# Substitutions in an antibody Fv against ribonuclease P protein component 4

The target was archaeal ribonuclease P protein component 4: MDARAVATERCDYLLKLACSNWKKEPSLAKRYVTMARRLAMRHRVRLGSKRFCKKCGAPWIPGVSLRVRLSQKKALYICLGCNKVKAFPYSGK

The starting Fv, with each chain numbered sequentially, was: VH: QVQLVQSGAEVKKPGASVKVSCKASGYTFTGYYMHWVRQAPGQGLEWMGYINPNSGETNYHQNFKDRVTMTRDTSISTAYMELSRLRSDDTAVYYCARGWDSGGIYYGLDPWGQGTTVTVSS VL: DIVMSQSPSSLSASVGDRVTITCKSSQSLLNEIFYLDKLAWYQQKPGKSPKLLIYWAYILESGVPDRFSGSGSGTDFTLTISSLQPEDFATYYCQQYKSGATFGQGTKLEIK

In silico complex, binder last:
């Protein structure tokens, strides 16, 4: 059984737990994100750039922990866990 | 407090049109899409389409595309759904429901209006 | 059109039972940007408007009791009520919002 494949499945599970706990227990949700990040780093798993806030560790759930605003050529991602704003290129994708 | 209040019950004859209103309060009306869903007696929920109140852009389900018109008046925070060439099988409760924010991020239909009963009979 | 199929169409259960309702979509509902499935669950009691229970497949709406849970991914989804209460007898609908917004045909949950 491939260790990276197992780690990927476990990271996805932890990130789902983070999302389901965010509203009631934000600190616990952030711990699940931290656990997923550590596991991914150990096993070189890619988690993507938009699953959580890299500053505060909040899992990103559009409409709950994340607000997205479209600006000309950019998508502004506003983390509602810490109010950090990240811009991503927007070209209709 | 977010609220959607719909116009009253309507009785129509086949071939007529009906226009149902949905007044929004307690939130920025143009910040969220408005959906219309109907339910025939004893039947399930049938999605009819949505309008982006900010732009006026609409998306209609194929079953209603040639008979439905969705509009809004942003000055009074009110959405409208008009269904033309009514048939007896258009008898249903018609609901408005708040959906996607204007950025296109969807997290379910909430809240729903109280429903408007439209009865089509000869 | 993404077709949503619910199973069963109706079921009878007793207070305290564990109930599961399934929903299948004709296409994957996964949003690959957020890795969240575009699937919601609603409860509707006779004469009332539908009430949102769950969105993003498993995120409970505020005020929804913890006995409700959502699971599944891709094309196969499940709503579970862990210990049925008298107020849970209703009709339940799944809804996709990946392309348009279409509903399953509903599952009527009745008291045995």
């Amino acid at each position: 059984m491939d260790a990276r494949a197992v780690a990927t499945e476990r990271c996805d599970y932890l990130l789902k737990l983070a999302c389901s706990n965010w509203k009631k227990e934000p600190s616990l949700a952030k711990r699940y994100v931290t656990m997923a990040r550590r596991l991914a780093m150990r096993h070189r798993v890619r988690l993507g750039s938009k699953r959580f806030c890299k500053k505060c560790g909040a899992p990103w759930i559009p409409g709950v922990s994340l607000r997205v605003r479209l600006s000309q050529k950019k998508a502004l991602y506003i983390c509602l866990g810490c109010n950090k704003v990240k811009a991503f290129p927007y070209s209709g994708k | 407090q977010v609220q959607l209040v719909q116009s009253g019950a309507e009785v129509k004859k086949p071939g007529a049109s009906v226009k149902v209103s949905c007044k929004a309060s307690g939130y920025t009306f143009t910040g969220y899409y408005m959906h219309w869903v109907r339910q025939a007696p004893g039947q399930g929920l049938e999605w009819m389409g949505y309008i982006n109140p900010n732009s006026g852009e609409t998306n209609y389900h194929q079953n209603f595309k040639d008979r439905v018109t969705m509009t809004r008046d942003t000055s009074i925070s009110t959405a409208y759904m008009e269904l033309s060439r009514l048939r007896s099988d258009d008898t249903a409760v018609y609901y408005c429901a708040r959906g996607w924010d204007s950025g296109g991020i969807y997290y379910g239909l909430d809240p729903w209006g109280q429903g408007t009963t439209v009865t089509v009979s000869s | 059109d993404i077709v949503m199929s619910q199973s069963p169409s109706s079921l009878s259960a007793s207070v305290g039972d564990r109930v599961t309702i399934t929903c299948k979509s004709s296409q994957s509902l996964l949003n690959e940007i957020f890795y969240l499935d575009k699937l919601a669950w609603y409860q509707q009691k006779p004469g009332k408007s539908p009430k949102l229970l769950i969105y993003w497949a498993y995120i409970l709406e505020s005020g929804v009791p913890d006995r409700f849970s959502g699971s599944g991914s891709g094309t196969d989804f499940t709503l579970t009520i862990s210990s049925l209460q008298p107020e849970d007898f209703a009709t339940y609908y799944c809804q996709q919002y990946k392309s348009g917004a279409t509903f399953g045909q509903g599952t009527k949950l009745e008291i045995k």

All structures and binding outcomes here were computed, and none was measured in an experiment.

## Mutant 1

VL Leu36 to Ile with VL Trp56 to Val gave far lower predicted affinity than the starting design, the first incumbent. Leu36 in CDR-L1 had rested against target Ile61, while Trp56 in CDR-L2 had covered target Pro62 and hydrogen-bonded to its backbone. Valine's side chain cannot make that bond, although either substitution could have explained why the mutant had no reliable binding pose.

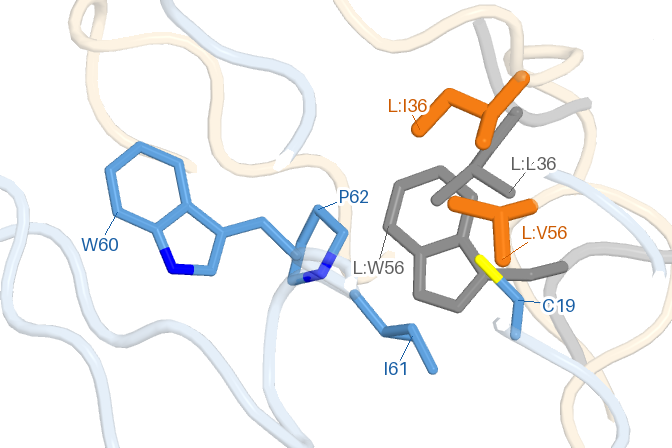
VL Leu36 to Ile and Trp56 to Val, with old side chains gray, new ones orange, and target Cys19, Trp60, Ile61 and Pro62 blue. Each close-up shows one of several predicted models, with close polar atoms joined by dashes; the text follows the consensus of the predictions, so the two can differ.

## Mutant 2

With VL Leu36 to Thr alone, the Fv was predicted to bind much less strongly than the incumbent. It could no longer be placed convincingly on the target. Threonine is shorter and more polar than leucine, so it probably made a poor hydrophobic partner for target Ile61.

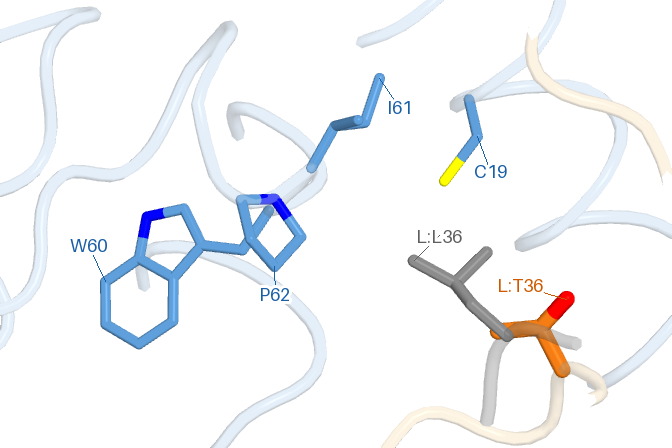
VL Leu36 to Thr, with target Cys19, Trp60, Ile61 and Pro62.

## Mutant 3

Between the incumbent and a mutant carrying VH Ile105 to Pro and VL Tyr58 to Asp, the better predicted binder was the incumbent, by far. Ile105 in CDR-H3 had contacted target Pro62 and Val68, and Tyr58 in CDR-L2 had lain against the target helix at Lys16 and Cys19. Proline restricts the backbone and aspartate replaces a ring with a charge, but their effects were inseparable here, and no dependable pose emerged.

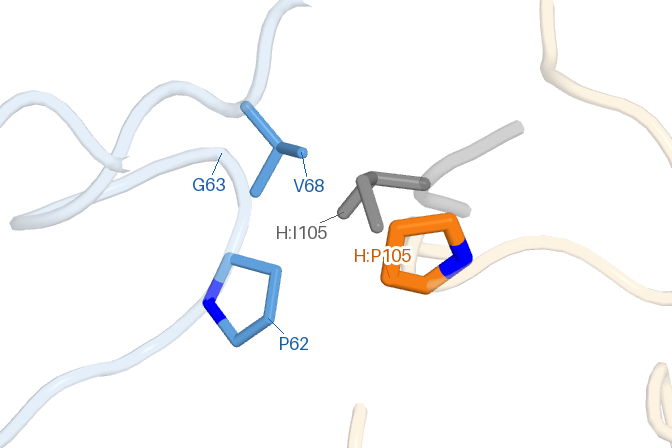
VH Ile105 to Pro, overlaid on the earlier pose, with target Pro62, Gly63 and Val68.

## Mutant 4

VH Tyr107 to Trp with VL Leu36 to Ala made the Fv a much weaker predicted binder. Tyr107 in CDR-H3 had sat against target Gly63, and the mutant's placement was uncertain. Alanine probably left target Ile61 poorly covered, consistent with the threonine result, though the larger VH ring may also have contributed.

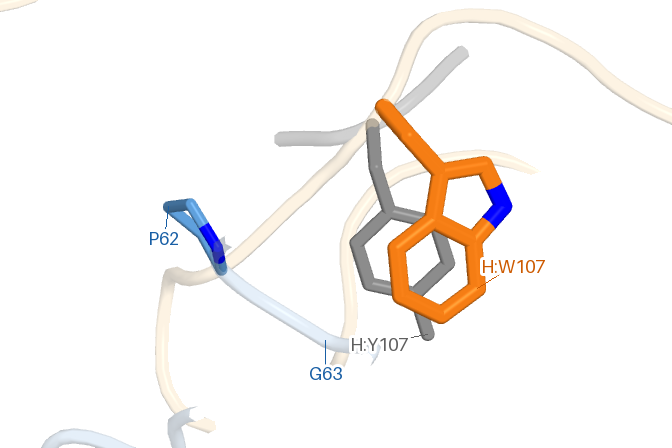
VH Tyr107 to Trp, with target Pro62 and Gly63.

## Mutant 5

For VH Tyr107 to Phe with VL Phe34 to Tyr, predicted affinity was far below the incumbent's. Phe34 in CDR-L1 had nestled among target Pro62, Leu66 and Tyr77. The pair added a hydroxyl at that largely nonpolar patch and removed one from the ring beside target Gly63, leaving no trustworthy pose to show which mattered.

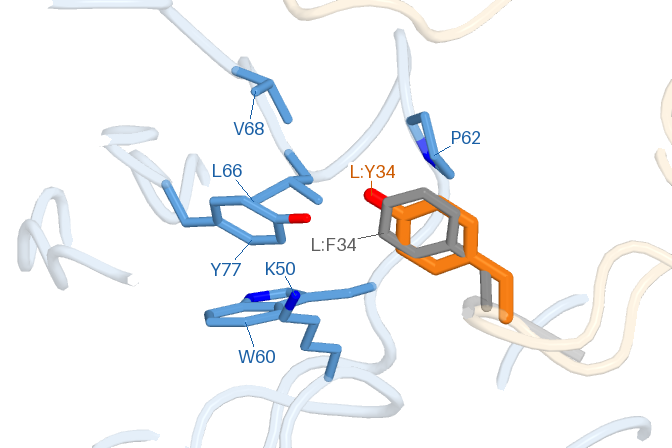
VL Phe34 to Tyr, overlaid on the earlier pose, with target Lys50, Trp60, Pro62, Leu66, Val68 and Tyr77.

## Mutant 6

Given only VL Phe34 to Tyr, the Fv was expected to bind much less strongly. This substitution was enough to unsettle the pose with VH Tyr107 intact. The patch formed by target Pro62, Leu66 and Tyr77 probably lacked either room or a hydrogen-bond partner for the hydroxyl.

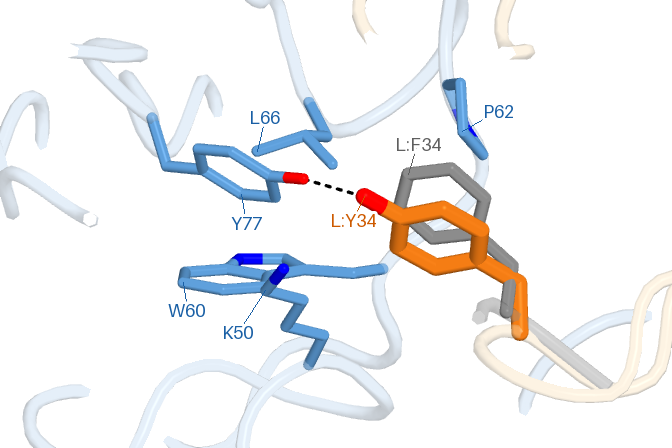
VL Phe34 to Tyr, with target Lys50, Trp60, Pro62, Leu66 and Tyr77.

## Mutant 7

Against VH Tyr107 to Met with VL Tyr35 to Glu, the incumbent was by far the better predicted binder. Tyr35 in CDR-L1 had leaned on target Arg51. Glutamate might seem a natural partner for arginine, but no credible pose supported a salt bridge. Losing either ring, beside target Arg51 or Gly63, could have been responsible.

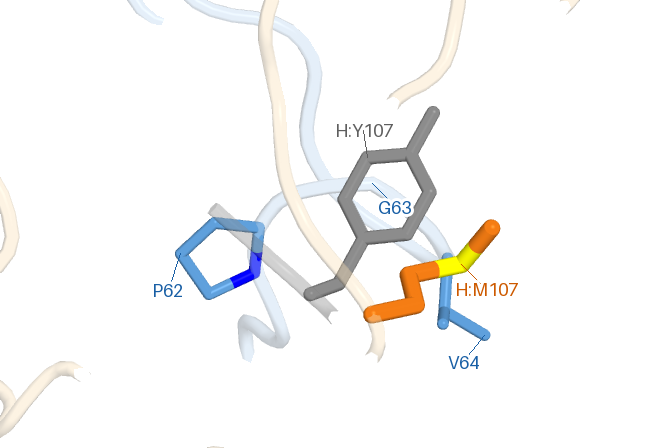
VH Tyr107 to Met, with target Pro62, Gly63 and Val64.

## Mutant 8

VL Phe34 to Ile with VL Trp56 to Met sharply weakened predicted binding. Both original rings had touched target Pro62, and the mutant found no settled position. The replacements were hydrophobic, so the loss probably reflected missing aromatic surface, the missing tryptophan hydrogen bond, or both.

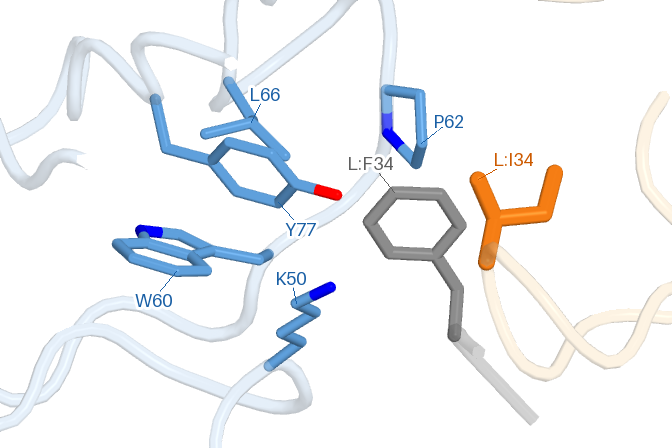
VL Phe34 to Ile, overlaid on the earlier pose, with target Lys50, Trp60, Pro62, Leu66 and Tyr77.

## Mutant 9

VH Tyr107 to Phe with VL Leu36 to His gave far lower computed affinity than the incumbent. The binding geometry was unresolved. A flat, polar histidine plausibly suited target Ile61 less well than leucine had, but the cost of losing the VH hydroxyl remained unknown.

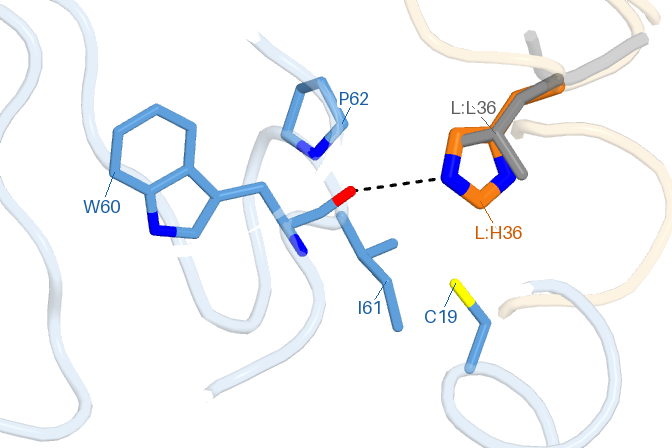
VL Leu36 to His, with target Cys19, Trp60, Ile61 and Pro62.

## Mutant 10

With VL Tyr35 to Lys, the Fv was predicted to bind more strongly, and this mutant became the incumbent. Lys35 lay against target Arg51, just as tyrosine had. Lysine can pack through its methylene groups while holding its charge away from a positive neighbor, but the unchanged contact did not explain the gain.

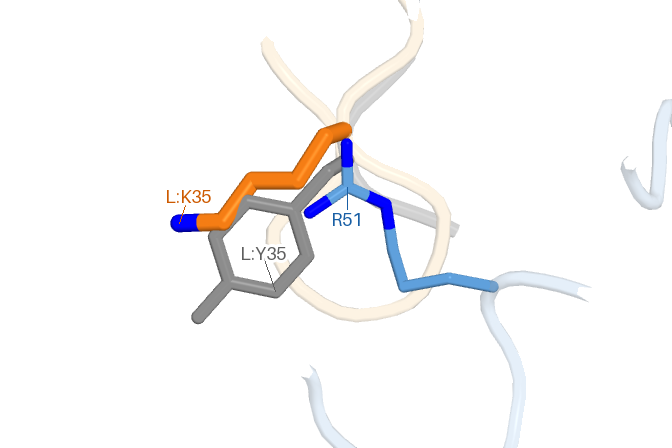
VL Tyr35 to Lys, with target Arg51.

## Mutant 11

Between the new incumbent and a mutant with VL Trp56 to Ser and VL Tyr58 to Ala, the predictions heavily favored the incumbent. There, Trp56 had covered target Ile61 and Pro62 and bonded to the Pro62 backbone, while Tyr58 had met target Lys16, Cys19 and Ser20. The small replacements probably removed too much packing surface, and no clear pose survived.

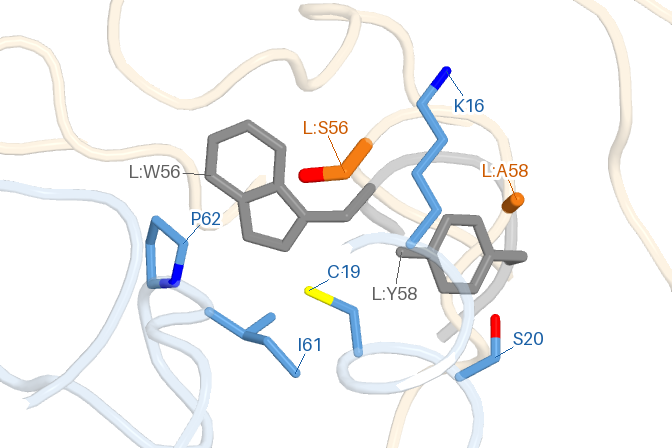
VL Tyr58 to Ala and Trp56 to Ser, with target Lys16, Cys19, Ser20, Ile61 and Pro62.

## Mutant 12

VL Lys35 to Tyr with VL Tyr58 to Asp rendered the Fv a far weaker predicted binder. The reversion undid the gain beside target Arg51, leaving the starting design plus Asp58. Since this mutant lacked the starting design's defined pose, aspartate appeared to suit the helix around target Cys19 poorly, despite the nearby positive charge of target Lys16.

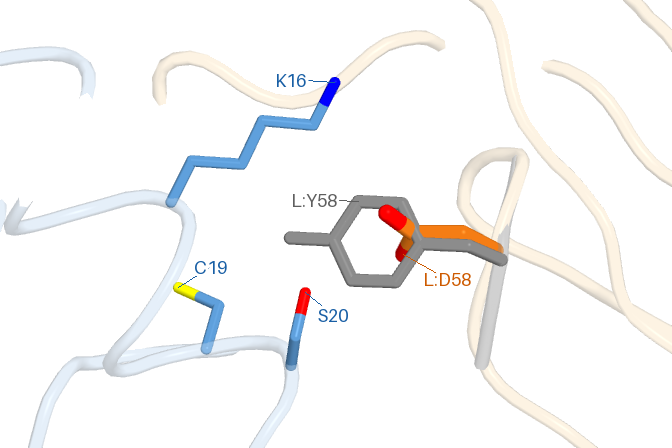
VL Tyr58 to Asp, overlaid on the earlier pose, with target Lys16, Cys19 and Ser20.

## Mutant 13

For VH Ile105 to Pro with VL Tyr58 to Phe, predicted affinity was higher, and both joined VL Lys35 in the incumbent. Pro105 made no persistent target contact, but neighboring VH Tyr106 took over the packing against target Pro62 and Val68. Phe58 kept target Cys19 while losing Lys16 and Ser20.

Proline may have reshaped CDR-H3 to present Tyr106, although neither substitution could be credited alone. The result also pointed to Asp58 as the likelier problem in mutant 3.

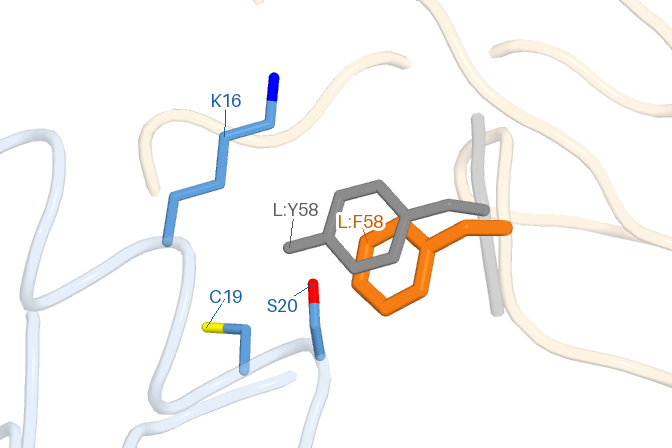
VL Tyr58 to Phe, with target Lys16, Cys19 and Ser20.

## Mutant 14

After VH Tyr106 to Phe, the Fv was expected to bind much less strongly than the incumbent. Tyrosine had packed against target Pro62 and Val68, whereas phenylalanine only grazed Pro62. The Fv moved: VL Trp56 lost target Ile61, while VH Trp100 reached target Leu70 and VL Phe34 reached target Lys50. The hydroxyl may have helped position CDR-H3, though no hydrogen bond from it to the target had been seen.

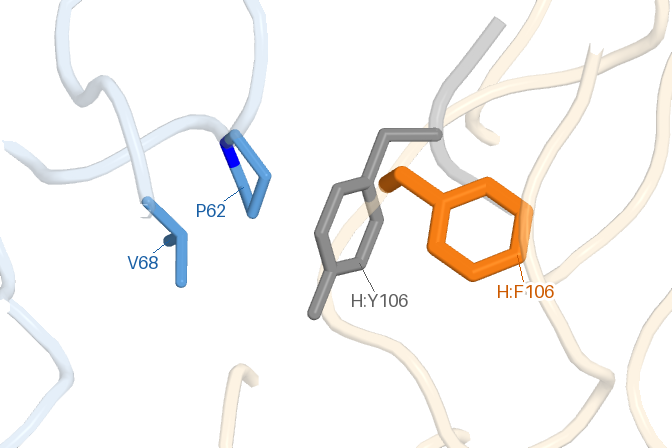
VH Tyr106 to Phe, with target Pro62 and Val68.

## Mutant 15

Of the incumbent and a mutant with VL Lys38 to Arg and VL Ala101 to Leu, the better predicted binder was the mutant, so both substitutions were carried forward. Neither position, in CDR-L1 and CDR-L3 respectively, touched the target consistently before or after. Elsewhere, VL Ile59 gained contact with target Cys19, VH Tyr106 lost target Val68, and VL Leu60 lost a backbone hydrogen bond to target Lys23. These changes did not readily explain the improvement, which may have come indirectly through loop support.

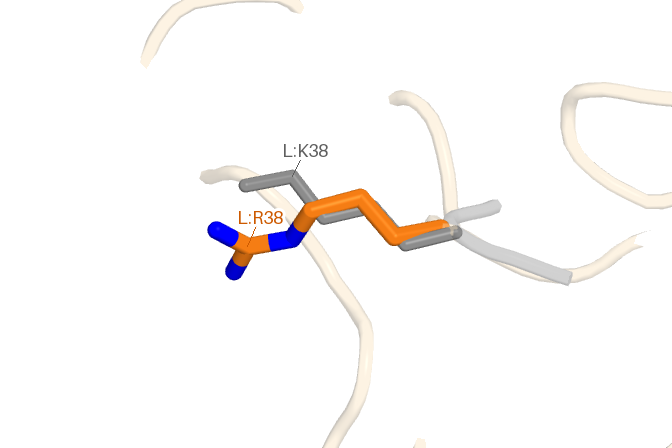
VL Lys38 to Arg, with no target residue close enough to be drawn.

## Mutant 16

VH Gly103 to Asp with VH Tyr106 to Trp left predicted binding about the same, and the incumbent stayed. Gly103 in CDR-H3 had brushed target Val68 and Arg69; aspartate also skimmed Arg67 and Leu70 but formed no salt bridge. Trp106 kept target Pro62 and added Gly63 and Val68. The broader contact brought no net benefit, though opposing effects could have cancelled.

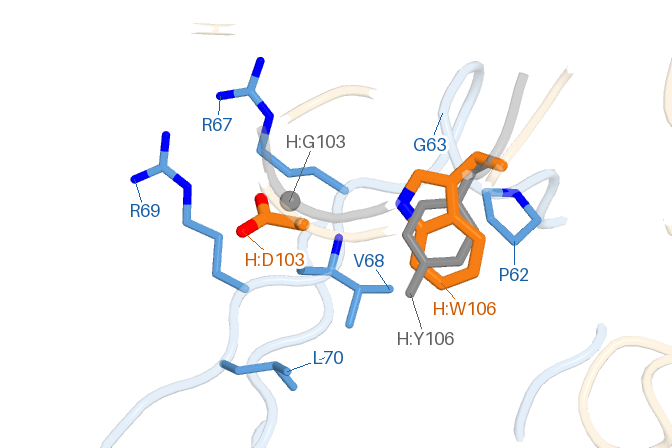
VH Tyr106 to Trp and Gly103 to Asp, with target Pro62, Gly63, Arg67, Val68, Arg69 and Leu70.

## Mutant 17

VH Gly103 to Gln with VL Trp56 to Lys gave far lower predicted affinity than the incumbent. No reliable complex emerged. Lysine probably could not reproduce the broad indole contact with target Ile61 and Pro62 or its hydrogen-bond geometry, though replacing the flexible glycine near target Val68 and Arg69 may also have hurt.

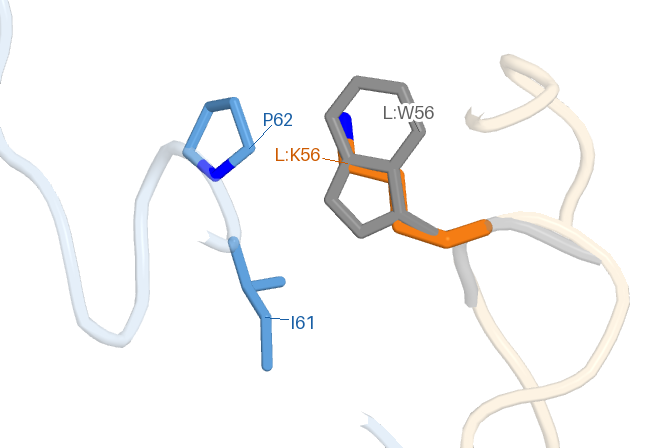
VL Trp56 to Lys, overlaid on the earlier pose, with target Ile61 and Pro62.

## Mutant 18

With VL Ile33 to Leu and VL Ile59 to Arg, the Fv was predicted to bind much less strongly than the incumbent. Ile33 in CDR-L1 had touched target Lys50, and Ile59 in CDR-L2 had spanned target Cys19 and Ile61. A long, charged arginine at that nonpolar spot seemed the likelier cause, but the pose was uncertain and neither substitution was tested alone.

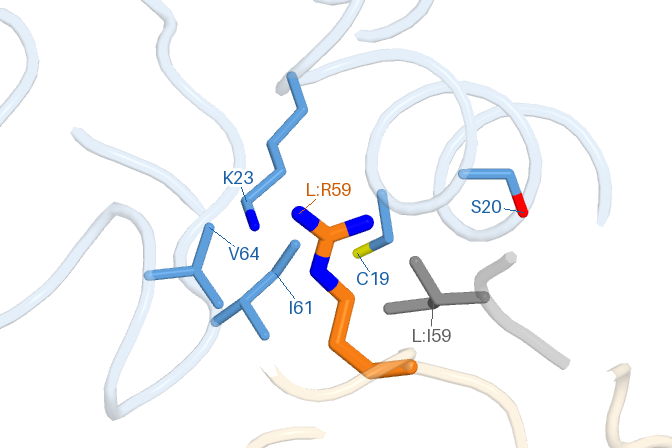
VL Ile59 to Arg, with target Cys19, Ser20, Lys23, Ile61 and Val64.

## The resulting design and the target's preferences

The best design overall was mutant 15, predicted to bind far better than the start. It carried VH Ile105 to Pro together with VL Tyr35 to Lys, Lys38 to Arg, Tyr58 to Phe and Ala101 to Leu.

Its sequence was: VH: QVQLVQSGAEVKKPGASVKVSCKASGYTFTGYYMHWVRQAPGQGLEWMGYINPNSGETNYHQNFKDRVTMTRDTSISTAYMELSRLRSDDTAVYYCARGWDSGGPYYGLDPWGQGTTVTVSS VL: DIVMSQSPSSLSASVGDRVTITCKSSQSLLNEIFKLDRLAWYQQKPGKSPKLLIYWAFILESGVPDRFSGSGSGTDFTLTISSLQPEDFATYYCQQYKSGLTFGQGTKLEIK

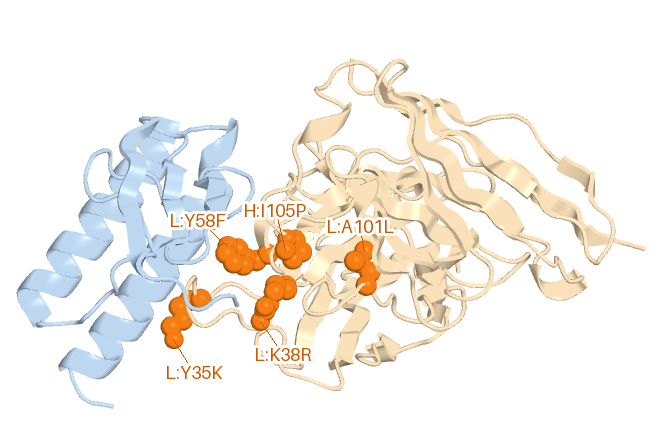
The whole final complex, with the target pale blue, the binder pale orange, and side chains that differ from the start as orange spheres.

The predictions favored aromatic side chains around the target loop from Ile61 to Val64. VL Phe34 fitted against target Pro62, Leu66 and Tyr77, while VL Trp56 covered Ile61 and Pro62 and hydrogen-bonded to the loop's backbone. VH Tyr106 also met target Pro62, and VH Tyr107 and VL Tyr55 met target Val64. Every mutant replacing VL Trp56 or VH Tyr107 fared much worse, although each carried a second substitution.

Along the target helix, the favored design placed an aromatic ring, VL Phe58, against Lys16 and Cys19, with aliphatic VL Ile59 beside it. VL Ile33 and Lys35 rested on target Lys50 and Arg51, respectively. Modelled salt bridges joined VH Asp101 to target Arg67 and Arg69, and VL Glu61 to target Lys23, though neither acidic residue was varied.

Single substitutions gave the clearest guidance: the predictions preferred Phe over Tyr at VL 34, Lys over Tyr at VL 35, Leu over Thr at VL 36, and Tyr over Phe at VH 106. They also argued against Asp at VL 58 and, less directly, against shrinking or charging the other hydrophobic side chains facing target Cys19, Ile61 and Pro62.